Side-chain changes in a minibinder against a Halomonas integrase domain protein

The target is an integrase arm-type DNA-binding domain-containing protein from Halomonas, possibly a single domain of it.

Target sequence: MSANNERRPLNQFNVRRLIDTEGWSEVWDTEVSGFHVRKTSKSASYRLSYRHPITHKRHTLTLGRADQIAFRDAKEAAAQTVSMLARQALSQQVEAVYNQCSATNQSS

Starting binder sequence: MSAMRRELRRLYRRLLRQLDEVSPEMRRAVKEEYRKSQRPGSRVSPSYVLALFRVFLHNIEIMREARRSQ

Predicted structure:
Amino acid sequence: MSANNERRPLNQFNVRRLIDTEGWSEVWDTEVSGFHVRKTSKSASYRLSYRHPITHKRHTLTLGRADQIAFRDAKEAAAQTVSMLARQALSQQVEAVYNQCSATNQSS
Amino acid sequence: MSAMRRELRRLYRRLLRQLDEVSPEMRRAVKEEYRKSQRPGSRVSPSYVLALFRVFLHNIEIMREARRSQ
Repeated sequence: MSANNERRPLNQFNVRRLIDTEGWSEVWDTEVSGFHVRKTSKSASYRLSYRHPITHKRHTLTLGRADQIAFRDAKEAAAQTVSMLARQALSQQVEAVYNQCSATNQSS
Repeated sequence: MSAMRRELRRLYRRLLRQLDEVSPEMRRAVKEEYRKSQRPGSRVSPSYVLALFRVFLHNIEIMREARRSQ
């Protein structure tokens, strides 16, 4: 089995084939950044890896087991999470730019 | 009631307690998503909301640890 970071557009059909394939694997979605399926010999989980926009540290969160939550629900939750993190990063950047602009745009 | 739905309810209660410390807007969104997930026939699945709440709680903990590490 391929042991590394295989990447493809994940959908319910290719994920089902992955889960049914014997062995260990990890396949990363090309559509939702950081979203992936990790298959072990006994189970499969949907996971999201990201860099936190404020702490700049990398995290991997398990969204749920494949036998607990549906693929489409995991992918949608991952997509919403990516959107939320981008908005959080944007808010921090906008505040920083605003503070810089306020300091330099104070006409003296 | 399934184990997944029990876990969803536990995470919901935990989130509500913590969101008084974070954002009224996020608290409203969490309540709305939970309510939708509990209605029969809703497009919003409990499975989706469970995954989403795990993310929210994880992010809250990250931010708290960051503040303690200042």

All structures and binding outcomes described here are computed predictions, and none has been measured.

Step 1. What does Ala51Val + Phe56Gln + Asn59Asp + Met63Phe, all in the binder's third helix, do to the starting design? Result: The variant ranks far worse, so the start remains the incumbent. Val51 sits closer against the target's Leu63, Ile69 and Ala77, Asp59 adds a hydrogen bond to target Gln88, and Phe63 still meets target Ile54. However, Gln56 gives up the phenylalanine's contact with target Met84, and contacts with target Gln68, Ala70 and Gln80 disappear elsewhere. These losses may outweigh the gains, but no single change can be blamed.

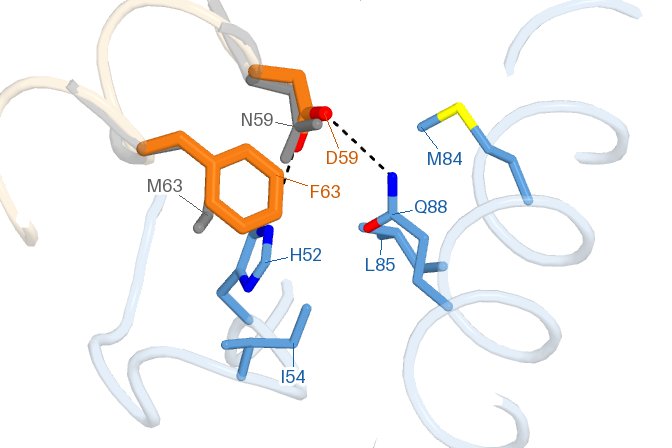
Asn59Asp and Met63Phe near target His52, Ile54 and Gln88, with old side chains gray, new ones orange and target residues blue. The close-ups each come from a single predicted structure, whose polar contacts are dashed; the text counts only contacts that most of the models share.

Step 2. How does Val55Ala, in the middle of the third helix, fare? Result: It ranks far better and becomes the incumbent. Valine lies against the target's Leu61 and Thr81; alanine keeps only Thr81, while binder Ala51 settles onto target Leu63. Removing a side chain that branches next to the backbone may let the helix seat more comfortably.

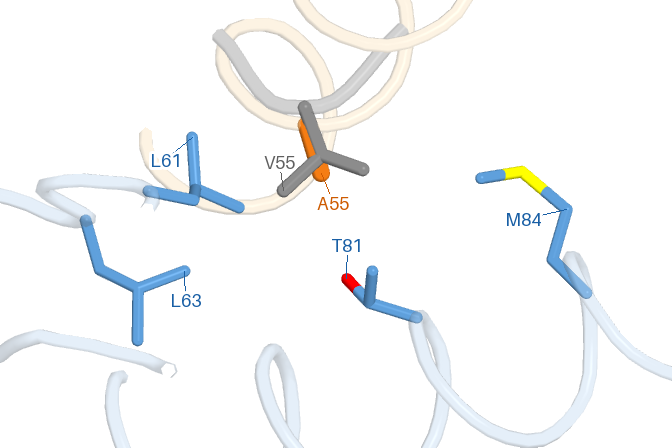
Val55Ala among target Leu61, Leu63, Thr81 and Met84.

Step 3. What follows from Asn59Tyr, a turn farther along? Result: The design ranks far worse, and Asn59 stays. Asparagine hydrogen-bonds to the target's His52 and Gln88. Tyrosine keeps the Gln88 bond and reaches target Met84 and Leu85, but loses His52, and binder Met63 leaves target Ile54. The ring may be too large for a site that suits a short polar group.

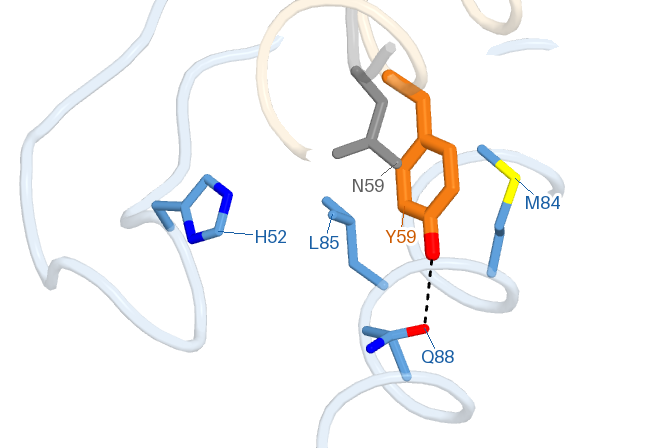
Asn59Tyr with target His52, Met84, Leu85 and Gln88.

Step 4. Met63Glu places a charge near the end of the third helix; how does it compare? Result: It ranks worse and is dropped. Methionine's nonpolar contact with target Ile54 gives way to hydrogen bonds with target His52 and Gln88, while binder Asn59 loses its own bond to His52. In this setting the new bonds apparently do not repay what is lost.

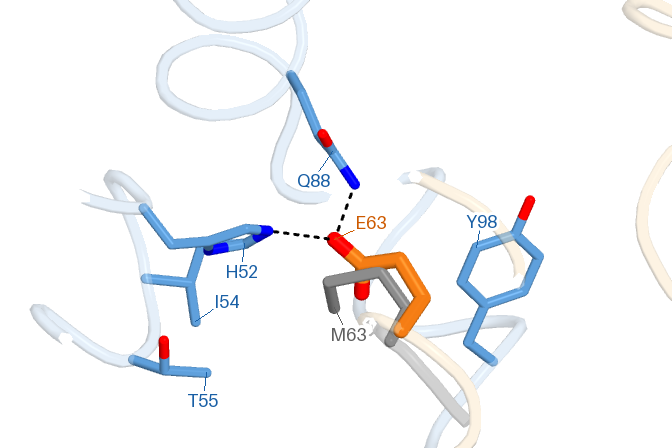
Met63Glu near target His52, Ile54 and Gln88.

Step 5. What is the effect of Leu50Val, early in the third helix? Result: This change ranks better and is carried forward. The side chain shifts from the target's polar Gln68 to its nonpolar Ile69. Binder Met4 also gains Ile69 and binder Met26 gains target Met84, although binder Arg54 loses its hydrogen bond to Gln68. Improved hydrophobic packing is a plausible explanation.

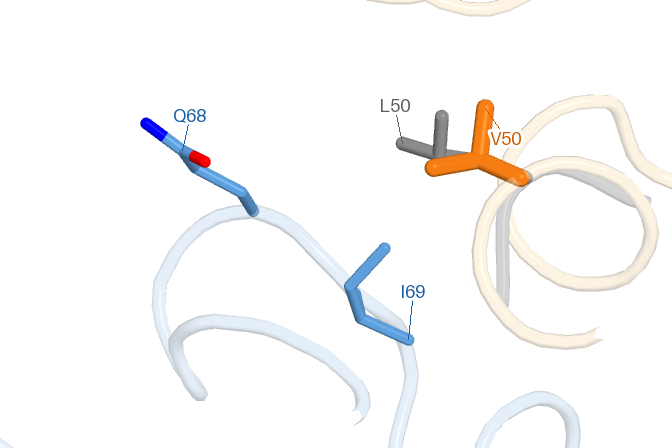
Leu50Val beside target Gln68 and Ile69.

Step 6. How does Arg54Lys, exchanging one positive residue for another in the third helix, turn out? Result: Lysine ranks worse, so arginine is retained. Arg54 hydrogen-bonds to the backbone of target Leu63, whereas lysine only grazes target Leu61. Binder Met4 loses target Ile69, though binder Glu25 gains a bond to target Ser91. Arginine's reach and bonding geometry seem to matter beyond its charge.

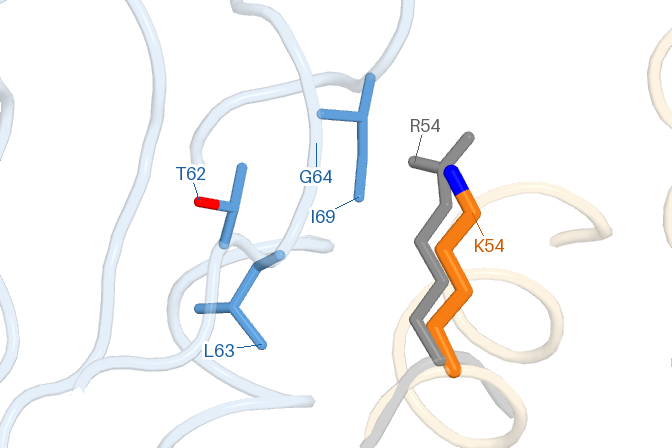
Arg54Lys with target Thr62, Leu63, Gly64 and Ile69.

Step 7. What does Met63Glu do now that the binder carries Val50? Result: It ranks far worse, and the incumbent stands. The contact with target Ile54 goes again, and this time glutamate merely brushes target Gln88. A nonpolar contact appears to be traded for a charge with no steady partner.

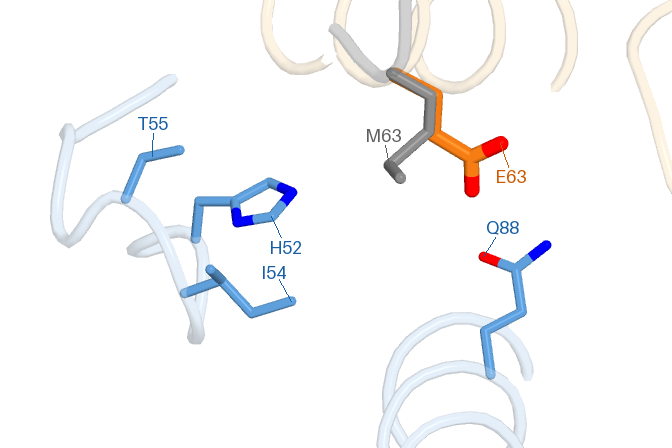
Met63Glu with target His52, Ile54, Thr55 and Gln88.

Step 8. How does Glu25Thr + Met26Phe + Ala29Gly + Arg54Leu, spanning the second and third helices, compare? Result: The combination ranks far worse and is discarded. Thr25 loses glutamate's contact with target Met84 and its salt bridge to target Arg87. Phe26 still meets Met84, but Gly29 loses a faint touch there. Leu54 cannot hydrogen-bond to the backbone of target Leu63, and binder Met4 leaves target Gln68 and Ile69. Step 6 makes the loss of arginine a suspect, though the changes are not separated here.

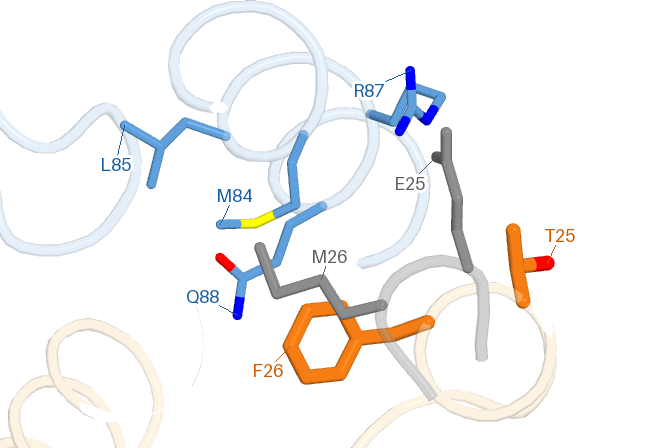
Met26Phe and Glu25Thr near target Met84, Leu85, Arg87 and Gln88.

Step 9. What happens with Glu33Leu in the second helix? Result: The ranking is about the same, and Glu33 stays. Neither side chain makes lasting contact with the target, which probably explains why exchanging a charge for a hydrocarbon matters so little.

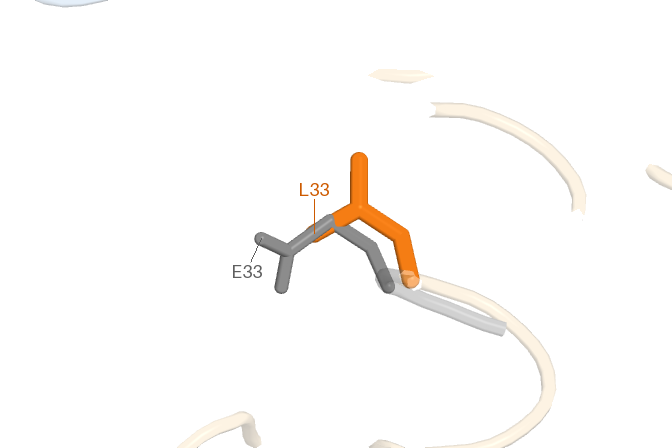
Glu33Leu, with no target residue near enough to draw.

Step 10. Where does Glu25Lys + Met26Leu + Ala29Glu + Leu52Ala, in the second and third helices, leave the design? Result: It ranks far worse and is not kept. Binder positions 25, 26 and 29 all lose touch with target Met84, and the salt bridge to target Arg87 goes. Leu52 lightly meets target Ala77, Gln80 and Thr81, but alanine reaches only Ala77. New contacts from binder Asn59 to Met84 and from the binder's Tyr48 backbone to target Asp73 do not compensate. Disengagement of the second helix may be responsible.

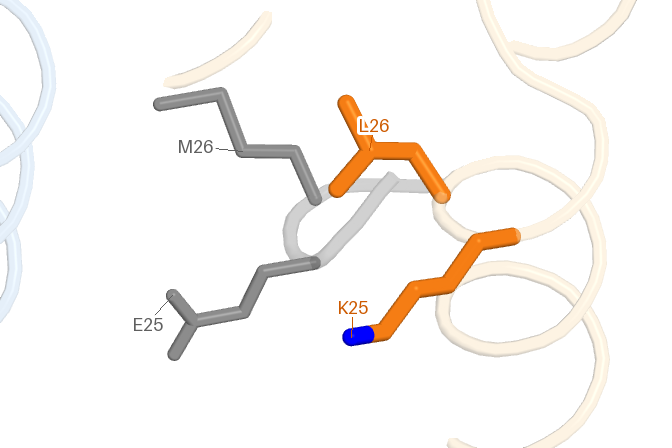
Met26Leu and Glu25Lys, with the old binder laid onto the new pose and no target residue near enough to draw.

Step 11. What comes of Val22Leu + Ser23Thr + His58Gln + Met63Glu, in the loop before the second helix and in the third helix? Result: The set ranks better, and all of it enters the incumbent. Binder position 22 still has no steady partner, and position 23 stays against target Gln88. His58 hydrogen-bonds to target Tyr50; glutamine instead bonds to the backbone of target Thr62, keeping contact with target Leu61. Glu63 leaves target Ile54 and bonds to target His52, Gln88 and Gln92, while binder Asn59 releases His52 and Gln88. Binder Ile62 moves from His52 to Tyr50, binder Ala66 meets His52, and binder Glu65 forms a salt bridge with target Lys57. Since Met63Glu alone loses ground, its new surroundings may accommodate it, but the credit belongs to the group.

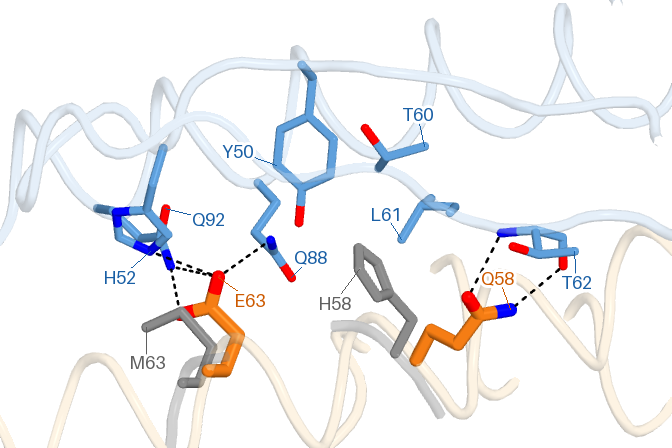
His58Gln and Met63Glu with target Tyr50, His52, Thr62, Gln88 and Gln92.

Step 12. How does Ala55Gly, which removes this third-helix side chain, fare? Result: It ranks about level with the incumbent, which keeps alanine. The methyl contact with target Thr81 vanishes, and glycine only skims target Leu61 and Leu63. That contact seems to contribute little.

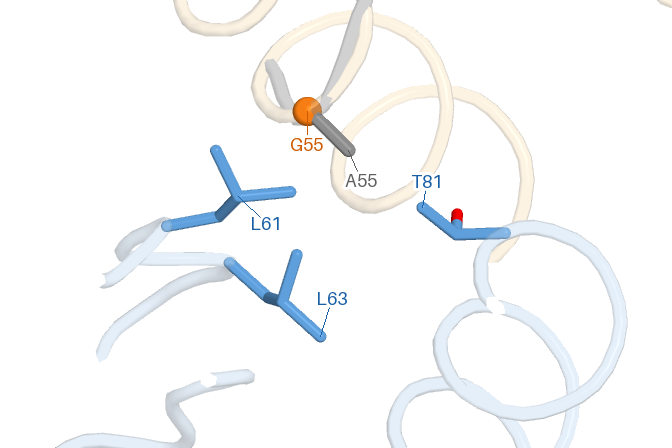
Ala55Gly near target Leu61, Leu63 and Thr81.

Step 13. What does Ile62Val, late in the third helix, do? Result: The ranking hardly moves, and Ile62 remains. Isoleucine rests against the target's Tyr50 and His59, while the shorter valine keeps only His59. The extra reach to Tyr50 appears dispensable.

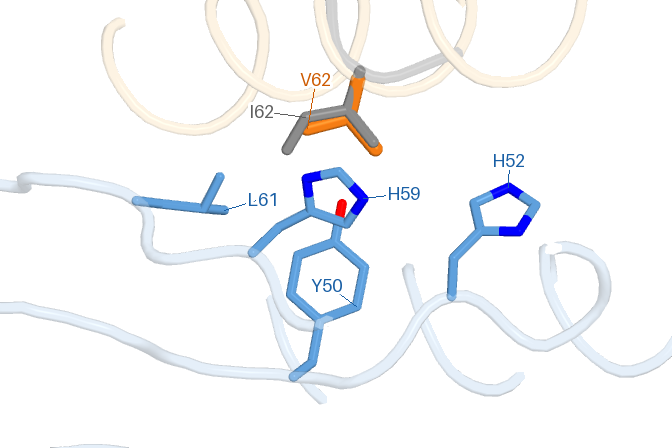
Ile62Val with target Tyr50, His52, His59 and Leu61.

Step 14. How does Glu25Gly, in the second helix, compare? Result: It ranks about the same and is not adopted. The salt bridge to target Arg87 disappears and contact with target Met84 becomes faint, so the contacts alone do not explain the tie. It suggests that losing this bridge is not the main problem in steps 8 and 10, although the incumbent has since changed.

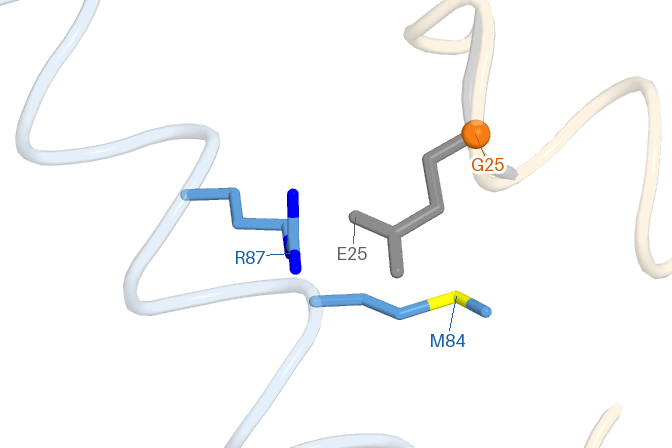
Glu25Gly beside target Met84 and Arg87.

Step 15. What is the effect of Ala55Met, a longer side chain in the middle of the third helix? Result: The two designs rank about equally, so alanine stays. Methionine extends beyond target Thr81 to the target's Leu48, Leu61, Leu63 and Ala77, while binder Tyr48 loses target Gln80. With glycine and methionine both tolerated, valine's earlier disadvantage more likely reflects its branched shape than its size, though it belongs to a different background.

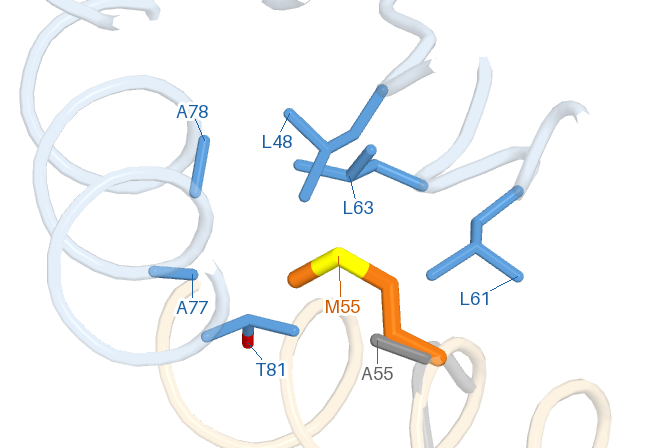
Ala55Met among target Leu48, Leu61, Leu63, Ala77 and Thr81.

Step 16. How does Met4Lys, in the first helix, turn out? Result: The ranking is essentially unchanged, and Met4 is retained. Methionine lies against the target's Gln68 and Ile69, whereas lysine hydrogen-bonds to the Gln68 backbone. One kind of contact may roughly replace the other.

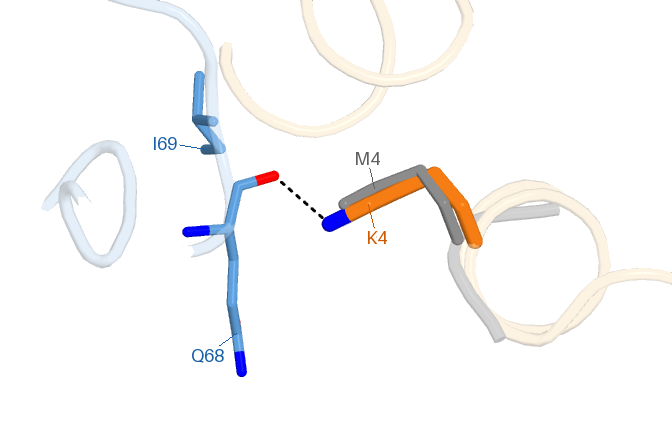
Met4Lys beside target Gln68 and Ile69.

Step 17. What follows from Ser47Met + Ile62Asp + Glu63His + Glu65Ala, at both ends of the third helix? Result: The variant ranks far worse and is set aside. It cannot be placed reliably on the target, so its contacts are unknown. In the incumbent, Ser47 hydrogen-bonds to target Asp73, Ile62 lies against target Tyr50 and His59, Glu63 bonds to target His52, Gln88 and Gln92, and Glu65 pairs with target Lys57. Disturbing both ends together may remove too much support, but no individual cause is isolated.

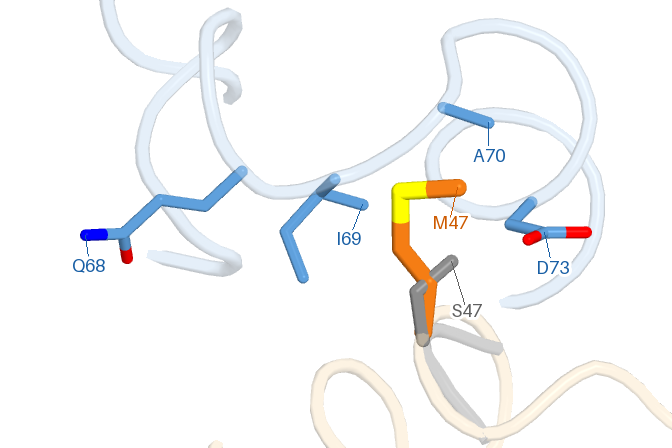
Ser47Met near target Gln68, Ile69, Ala70 and Asp73, with the variant laid onto the earlier design's pose.

Step 18. What does Gln70Tyr do at the binder's C-terminus? Result: It ranks about the same, and Gln70 stays. Glutamine lightly touches the target's Ile54 and Thr55, and tyrosine sits more fully against Ile54. A contact from a presumably mobile chain end may be worth little.

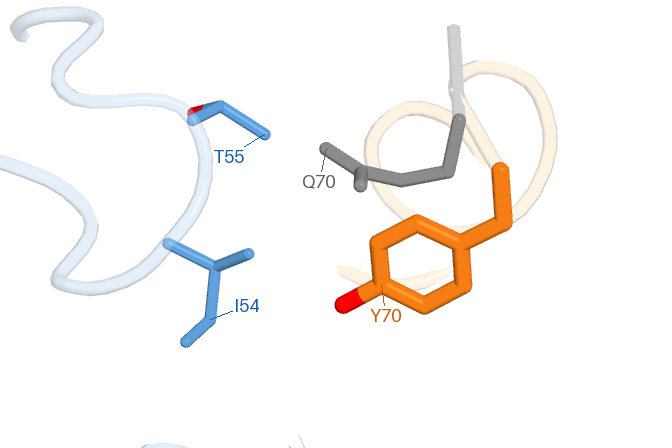
Gln70Tyr beside target Ile54 and Thr55.

The best design is the incumbent from step 11, carrying Val22Leu + Ser23Thr + Leu50Val + Val55Ala + His58Gln + Met63Glu. It ranks far better than the start, and its interface is predicted with confidence.

Final binder sequence: MSAMRRELRRLYRRLLRQLDELTPEMRRAVKEEYRKSQRPGSRVSPSYVVALFRAFLQNIEIEREARRSQ

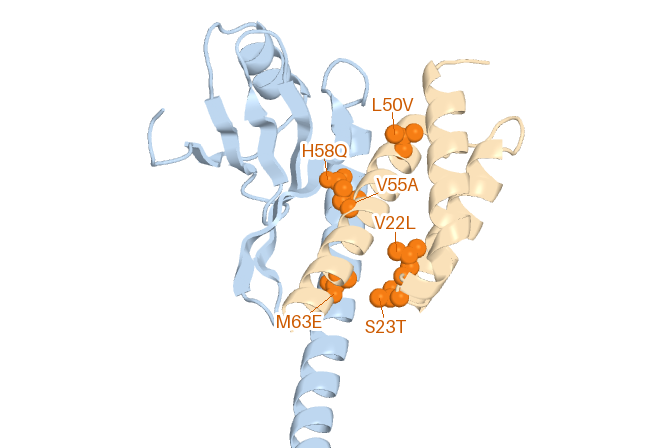
The whole final complex, with the target pale blue, the binder pale orange and side chains that differ from the start as orange spheres.

The predictions favor a binder whose third helix fits closely against the target's strands and helices. The clearest gains come from alanine at binder position 55, facing target Thr81, and valine at 50, near target Ile69. Glycine and methionine are tolerated at 55, but valine is best avoided there. Binder position 54 favors arginine over lysine, apparently for its bond to the backbone of target Leu63, and position 59 favors compact, polar asparagine over tyrosine.

Toward the helix's far end, the predictions favor binder Gln58 and Glu63 as part of a set with Leu22 and Thr23, and disfavor Glu63 introduced alone. At the near end, binder Ser45 and Ser47 hydrogen-bond to target Asp73 and binder Tyr48 lies along the target's helix, though none is tested singly. Binder Met26, Ala29 and Phe56 give target Met84 a nonpolar cover, and the combinations that disturb it all rank far worse. Binder positions 4, 25, 33, 62 and 70 tolerate the single changes tried, and adding contacts does not by itself improve predicted binding.